# Side-chain swaps in a minibinder for a Dictyobacter peptidase

Target, a peptidase from Dictyobacter: MERMRIFSKRVVNPLVMRFAGSAHSPFAVVRHVGRRSGRTYATPLLLVPVADGFVIELTYGFAVDWYRNVVAAGHCTILWHGRAYECDAFEVVDPGTGLRTFPAILRFPLRMLGARDFVKMKMQ

Starting binder: MDFKEYLHQLFKIVIIVSYENKEAGEELAAAMAEFKDPNGKFSLSMMMENPDKFIKFLKLVLKASKKFDSKQQKAVKTLVKEMLKMVKKKQQ

Here is the predicted structure of the unmutated complex.
Amino acid sequence: MERMRIFSKRVVNPLVMRFAGSAHSPFAVVRHVGRRSGRTYATPLLLVPVADGFVIELTYGFAVDWYRNVVAAGHCTILWHGRAYECDAFEVVDPGTGLRTFPAILRFPLRMLGARDFVKMKMQ
Amino acid sequence: MDFKEYLHQLFKIVIIVSYENKEAGEELAAAMAEFKDPNGKFSLSMMMENPDKFIKFLKLVLKASKKFDSKQQKAVKTLVKEMLKMVKKKQQ
Repeated sequence: MERMRIFSKRVVNPLVMRFAGSAHSPFAVVRHVGRRSGRTYATPLLLVPVADGFVIELTYGFAVDWYRNVVAAGHCTILWHGRAYECDAFEVVDPGTGLRTFPAILRFPLRMLGARDFVKMKMQ
Repeated sequence: MDFKEYLHQLFKIVIIVSYENKEAGEELAAAMAEFKDPNGKFSLSMMMENPDKFIKFLKLVLKASKKFDSKQQKAVKTLVKEMLKMVKKKQQ
């Protein structure tokens, strides 16, 4: 367990962060403020834009620190394709609706992983 | 970390590769499609029950990652090695 958390943190997340914010990547970054520390953190996300915001897949569910931080703050910043978007109005989206929002190339891996936790955020 | 967590990391790499190299992305998509059951449903059990197809898929990921820098290639190789260990362990 701890070895794999270190591997993800040291190896995979930096690779994802490198491609987050590129013009073609479906990866984005959420900036969020720690509830207790007050520090700003950046976490990579998989998302798709919709008419008034973003639909985000929560790989590790709703109990993760970044999501709890943005809910507590009532807002967050999404960095996507070189732009910053201030977002709020977090709404849980059912798995079927969430998955259908994603392009076909992304739906296959998401189905294989049993993706079920999705949130919609509105752009301010 | 269980096999599903490793698979999440692998698919992040697959997505990156697919956006960086269109030809490799098409090859990987075709390989992923082989894990559909007869009803067209994707399942994790299809991957675990078809180790030869999964090994072929992992080899395609490694091939596609050759265009990454050396640090990134090492990261992909490490992930693939760990997943191969898990697949071989389950083949008993």

All structures and outcomes here are a model's predictions, plausible but untested by experiment.

## Mutant 1

Against the starting binder, our first reference, does F42Y make binding tighter, looser or the same?

Result: About the same, the model predicts. In a binder loop, Tyr42 rests against target Phe108, Arg111 and Met112 just as Phe42 does. The added hydroxyl finds no new partner, and the reference stands.

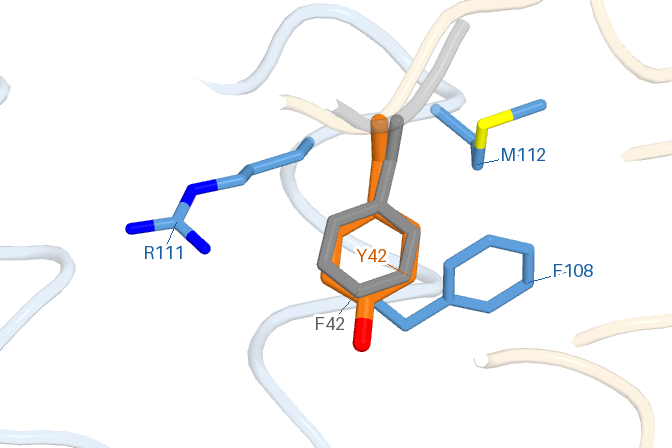
F42Y beside target Phe108, Arg111 and Met112, with the old side chain gray, the new one orange and target residues blue. Throughout, dashed lines are the polar contacts of just the one model drawn; the discussion ignores those that don't recur across predictions.

## Mutant 2

What is the call on H8K with F11A: keep, cut or indifferent?

Result: Keep; predicted binding improves greatly, and this mutant becomes the reference. In binder helix 1, Lys8 retains histidine's contacts with target Thr59 and Leu113 and adds Tyr60, while Ala11 meets Pro109, Met112 and Leu113 as phenylalanine did. Binder Glu5 gains a hydrogen bond to Tyr60, though Lys4 loses its own to Leu113. Shedding the bulky ring may let the helix settle better, but neither swap can be credited alone.

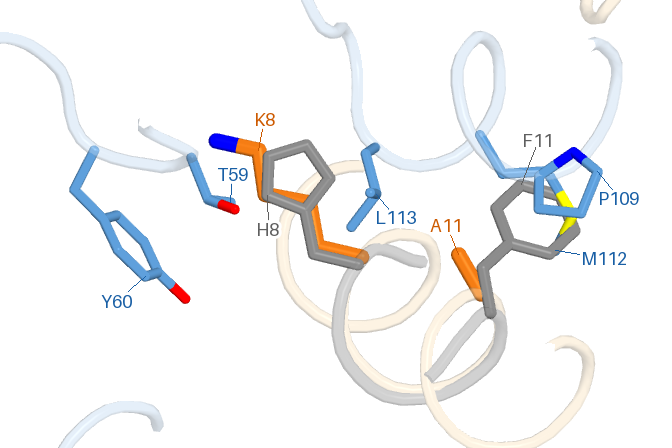
H8K and F11A with target Thr59, Tyr60, Pro109, Met112 and Leu113.

## Mutant 3

Would A29Q outcompete the reference for the target?

Result: Plausibly yes; it is predicted to bind better and becomes the reference. Ala29, in binder helix 2, has no lasting target contact. Glutamine's longer, polar side chain hydrogen-bonds to the backbone of target Ile105, and binder Met32 picks up target Pro109. That extra reach probably explains the gain.

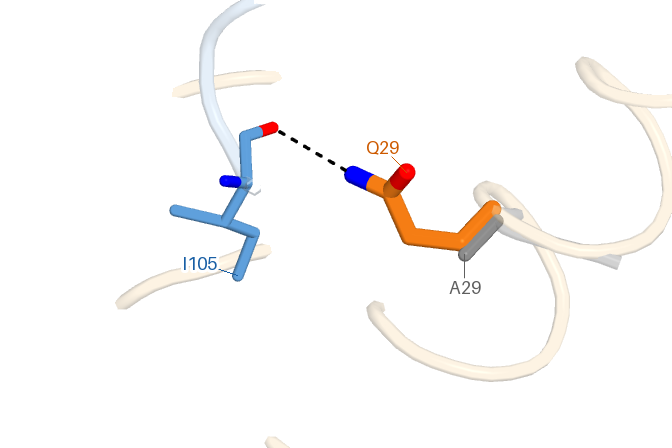
A29Q near target Ile105.

## Mutant 4

Should D69S leave binding intact, or change it?

Result: Leave it intact, by prediction. Asp69, in a binder loop, forms a salt bridge with target Arg18, whereas uncharged serine makes no stable contact. The bridge seems to contribute little, and the reference keeps Asp69.

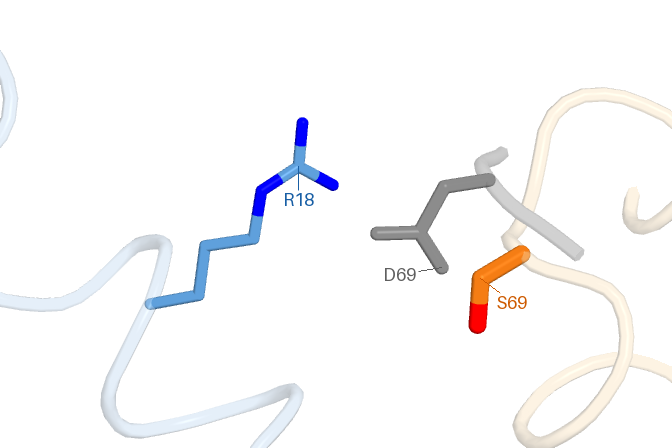
D69S near target Arg18.

## Mutant 5

Is F42Y harmful or helpful in the present reference?

Result: Helpful to predicted binding, and it is carried forward. Binder Phe42 now touches only target Phe108; tyrosine adds Arg107, and binder Lys8 gains a hydrogen bond to the backbone of target Leu113. This swap was neutral in mutant 1, so the intervening changes may have positioned the loop where tyrosine is useful.

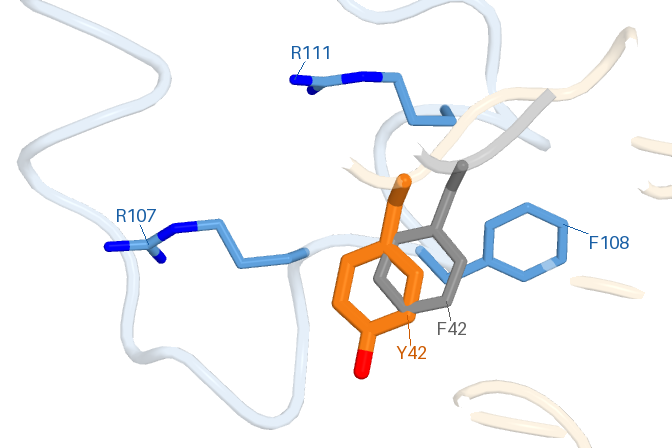
F42Y with target Arg107, Phe108 and Arg111.

## Mutant 6

Would passing over L7M mean missing a better binder?

Result: No, it is expected to bind about the same, so Leu7 stays. In binder helix 1, both leucine and methionine lie against target Met112, although binder Ala11 loses touch with Pro109. Either sizeable hydrophobic side chain seems adequate.

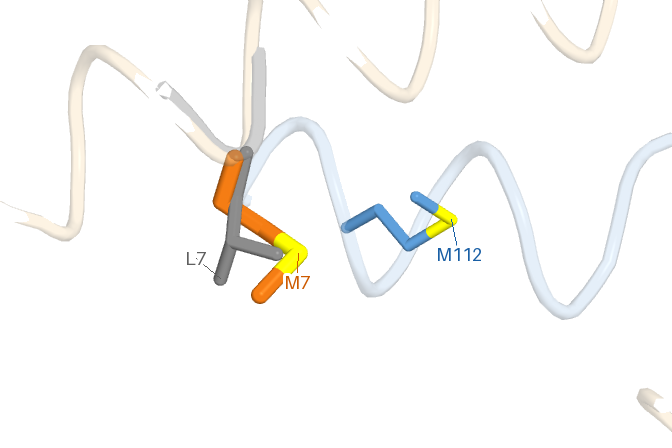
L7M beside target Met112.

## Mutant 7

Tighter, looser or the same: what is the verdict on L7G?

Result: Far looser in the model, so the reference stands. Binder Gly7 hardly reaches target Met112, Lys8 loses its hydrogen bond to Leu113, and Gln29 leaves Ile105. Glycine lacks the hydrophobic bulk that leucine and methionine share, and its flexibility may also weaken the helix.

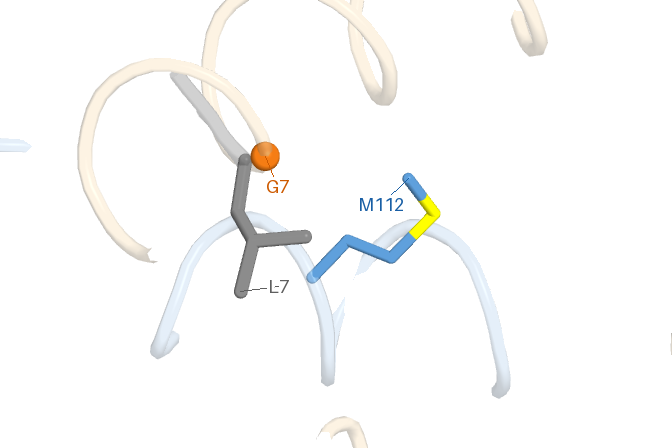
L7G beside target Met112.

## Mutant 8

Is A75E one to keep, one to cut, or a matter of indifference?

Result: Indifferent; predicted binding is flat, and Ala75 remains. In binder helix 5, glutamate preserves alanine's contacts with target Phe7 and Val11 and adds salt bridges to Arg3 and Arg10. The cost of stripping water from these charges may cancel their attraction.

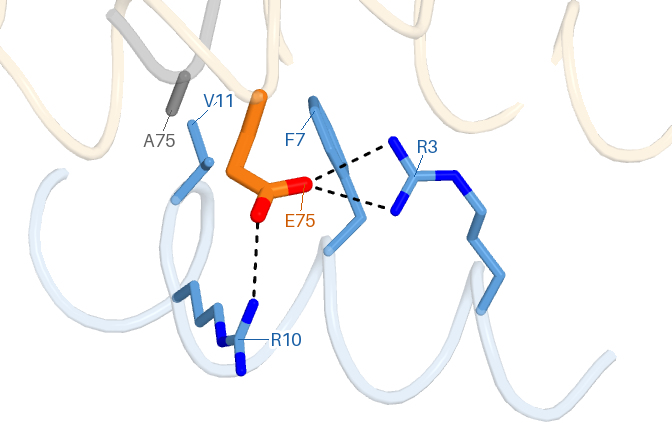
A75E with target Arg3, Phe7, Arg10 and Val11.

## Mutant 9

Would D69S, made in the current reference, outcompete it?

Result: Plausibly not; the model has them evenly matched, and the reference is unchanged. Binder Ser69 only grazes target Arg18, and helix 1 sheds some contacts, including Gln9's hydrogen bond to target Ser8. As in mutant 4, the salt bridge looks dispensable.

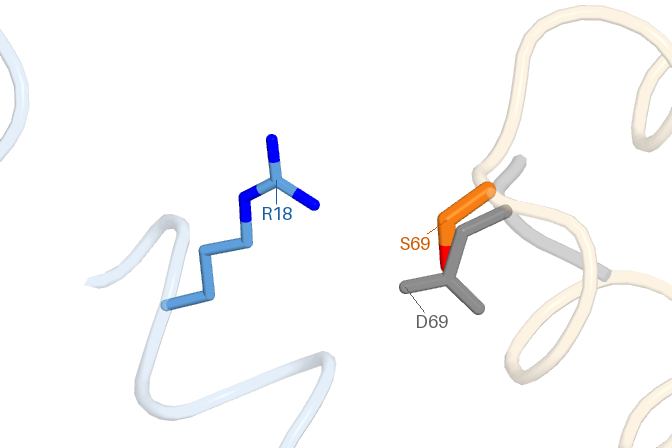
D69S beside target Arg18.

## Mutant 10

Should I15L with L79I preserve binding, or change it?

Result: Change it, much for the worse by prediction, so neither is kept. Ile15, in binder helix 1, nestles among target Pro26, Phe27, Leu46, Leu106 and Pro109; leucine misses Pro26. In helix 5, Ile79 largely gives up leucine's contact with target Phe7. Binder Lys8 also loses Thr59, Tyr60 and its hydrogen bond to Leu113. Both swaps only alter branching, suggesting that shape matters, but either could be responsible.

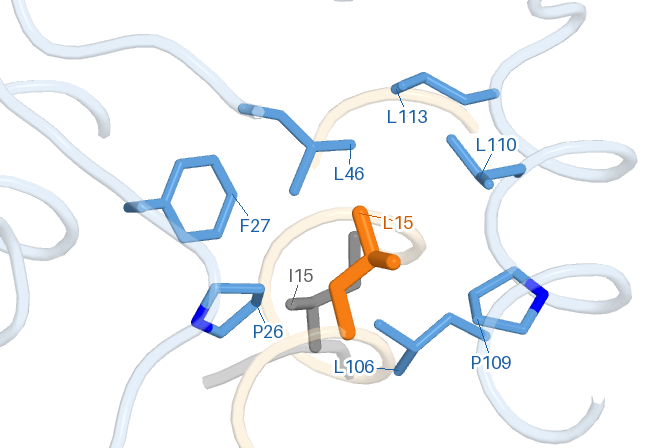
I15L among target Pro26, Phe27, Leu46, Leu106 and Pro109.

## Mutant 11

Does I15W harm or help?

Result: It apparently harms predicted binding severely, and Ile15 stays. The model cannot place this mutant reliably on the target, so there are no new contacts to read. Tryptophan is probably too large for the hydrophobic pocket that isoleucine occupies.

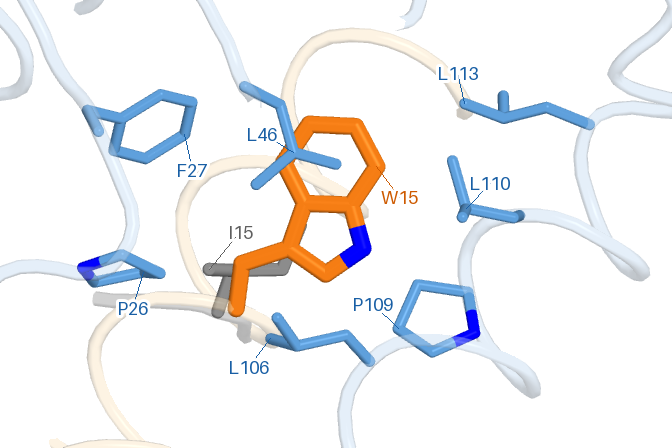
I15W with target Pro26, Phe27, Leu46, Leu106 and Pro109.

## Mutant 12

Would leaving out M1W cost us a better binder?

Result: No, computed binding is about equal, and the reference stands. At the binder's tip, methionine only brushes target Met1 and Arg3, and tryptophan only Met1, so the larger ring seems to have little to grip. Binder Lys8's hydrogen bond to Leu113 disappears without evident cost.

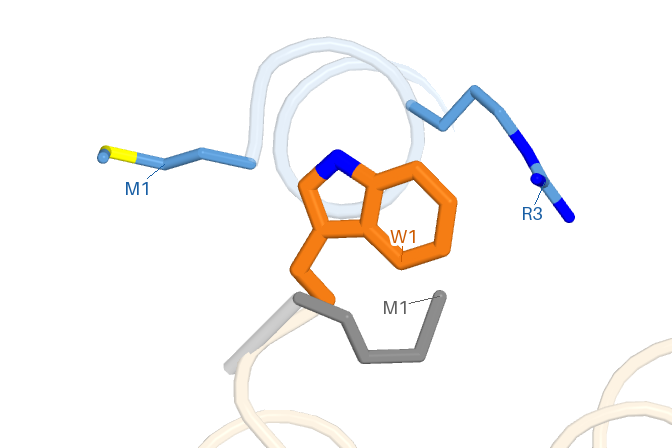
M1W near target Met1 and Arg3.

## Mutant 13

Do A11M and M32I together make binding tighter, looser or the same?

Result: Much looser, the model predicts; both are set aside. Binder Met11 touches target Pro109, Met112 and Leu113 as alanine does, while Ile32, in helix 2, keeps Phe108 but loses methionine's contact with Pro109. Hydrogen bonds from binder Lys8 and Gln9 also vanish. Extra bulk at position 11 may push helix 1 outward, which would fit mutant 2, but M32I could equally be the cause.

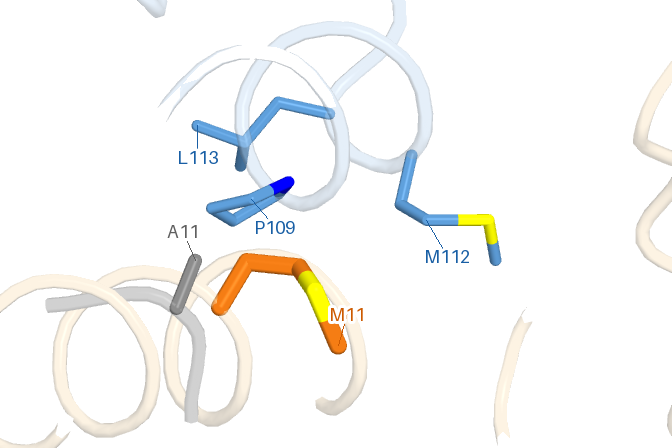
A11M with target Pro109, Met112 and Leu113.

## Mutant 14

Keep, cut or indifferent: where does K8L fall?

Result: Cut; predicted binding worsens sharply. Binder Leu8 still touches target Tyr60 and Leu113, but loses Thr59 and cannot donate lysine's hydrogen bond to the Leu113 backbone. Binder Glu5 also parts from Tyr60. Since mutant 12 loses the Leu113 bond harmlessly, the damage probably reflects the wider loss around Thr59 and Tyr60.

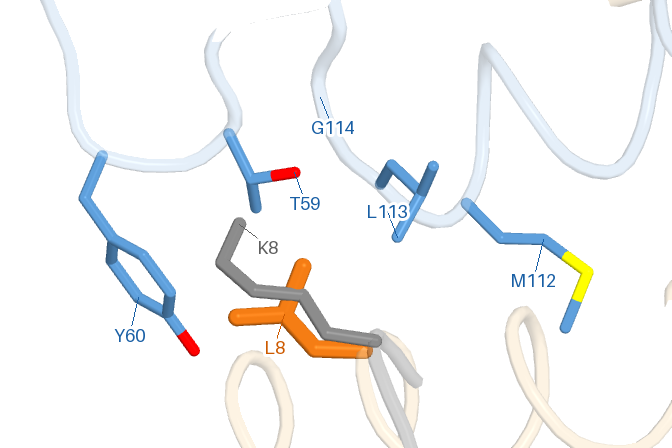
K8L with target Thr59, Tyr60 and Leu113.

## Mutant 15

Would L10T beat the reference in a contest for the target?

Result: Plausibly not; their predicted binding is similar, so Leu10 stays. In binder helix 1, the smaller, more polar threonine maintains leucine's contact with target Met112, suggesting that this position needs little bulk.

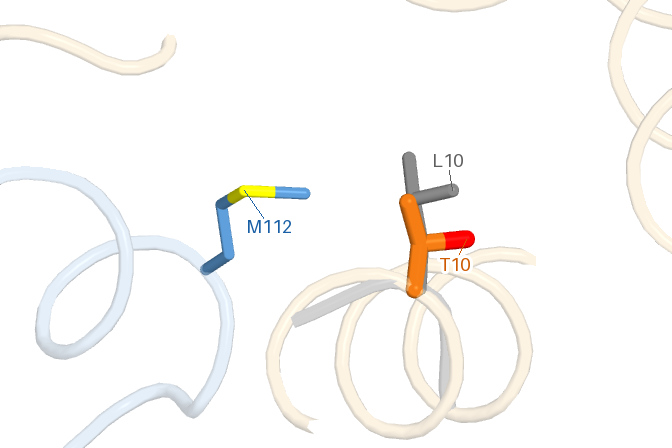
L10T beside target Met112.

## Mutant 16

Should we expect E20N with L44E to leave binding intact, or alter it?

Result: Alter it for the worse, the model says; neither is adopted. In binder helix 1, Asn20 trades glutamate's contact with target Phe19 for a hydrogen bond to the His24 backbone. In helix 3, Glu44 abandons leucine's contacts with target Phe108, Arg111 and Met112. A charge probably suits that largely hydrophobic patch poorly, though the swaps are not tested separately.

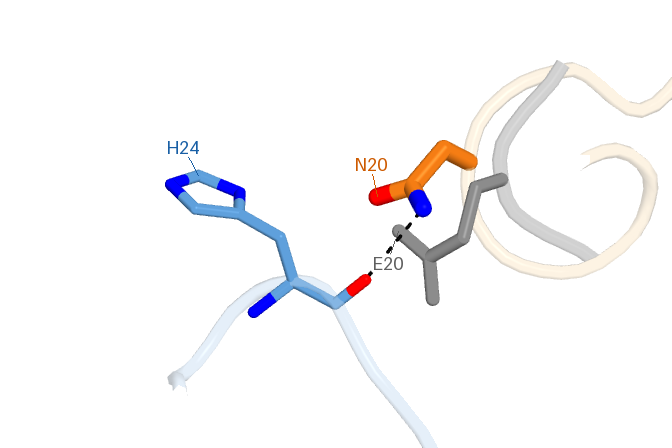
E20N near target His24, with the old binder overlaid on the new pose.

## The best design

Mutant 5 is the best overall, carrying H8K, F11A, A29Q and F42Y. It has a confidently modelled interface and is predicted to bind far better than the starting binder.

Final binder: MDFKEYLKQLAKIVIIVSYENKEAGEELQAAMAEFKDPNGKYSLSMMMENPDKFIKFLKLVLKASKKFDSKQQKAVKTLVKEMLKMVKKKQQ

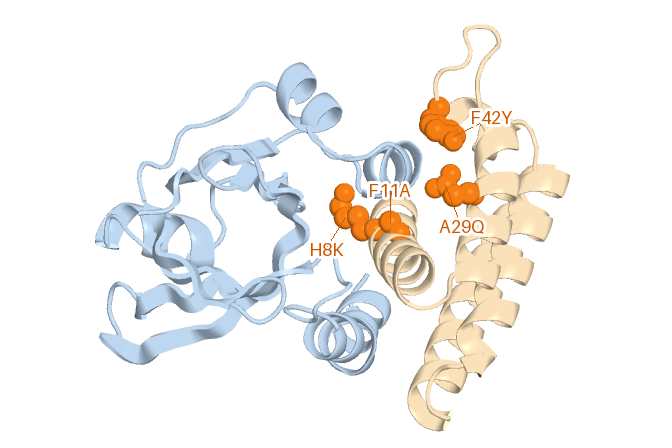
The whole final complex, with the target pale blue, the binder pale orange and side chains that differ from the start as orange spheres.

## What this target wants

The predictions favor an interface centered on binder helix 1: a sizeable hydrophobic residue at position 7 against target Met112, lysine at 8 reaching Thr59, Tyr60 and Leu113, and isoleucine at 15 in the pocket around Phe27 and Leu106. Alongside, they favor binder Gln29 by target Ile105 and, in this setting, Tyr42 by Arg107 and Phe108. Paired swaps give weaker support to a small side chain at 11 and to retaining binder Met32, Leu44 and Leu79.

Binder positions 1 and 10 tolerate the swaps tried, and salt bridges from 69 or 75 bring no clear predicted benefit. The model argues against glycine at 7, leucine at 8, tryptophan at 15 and, less certainly, a negative charge at 44.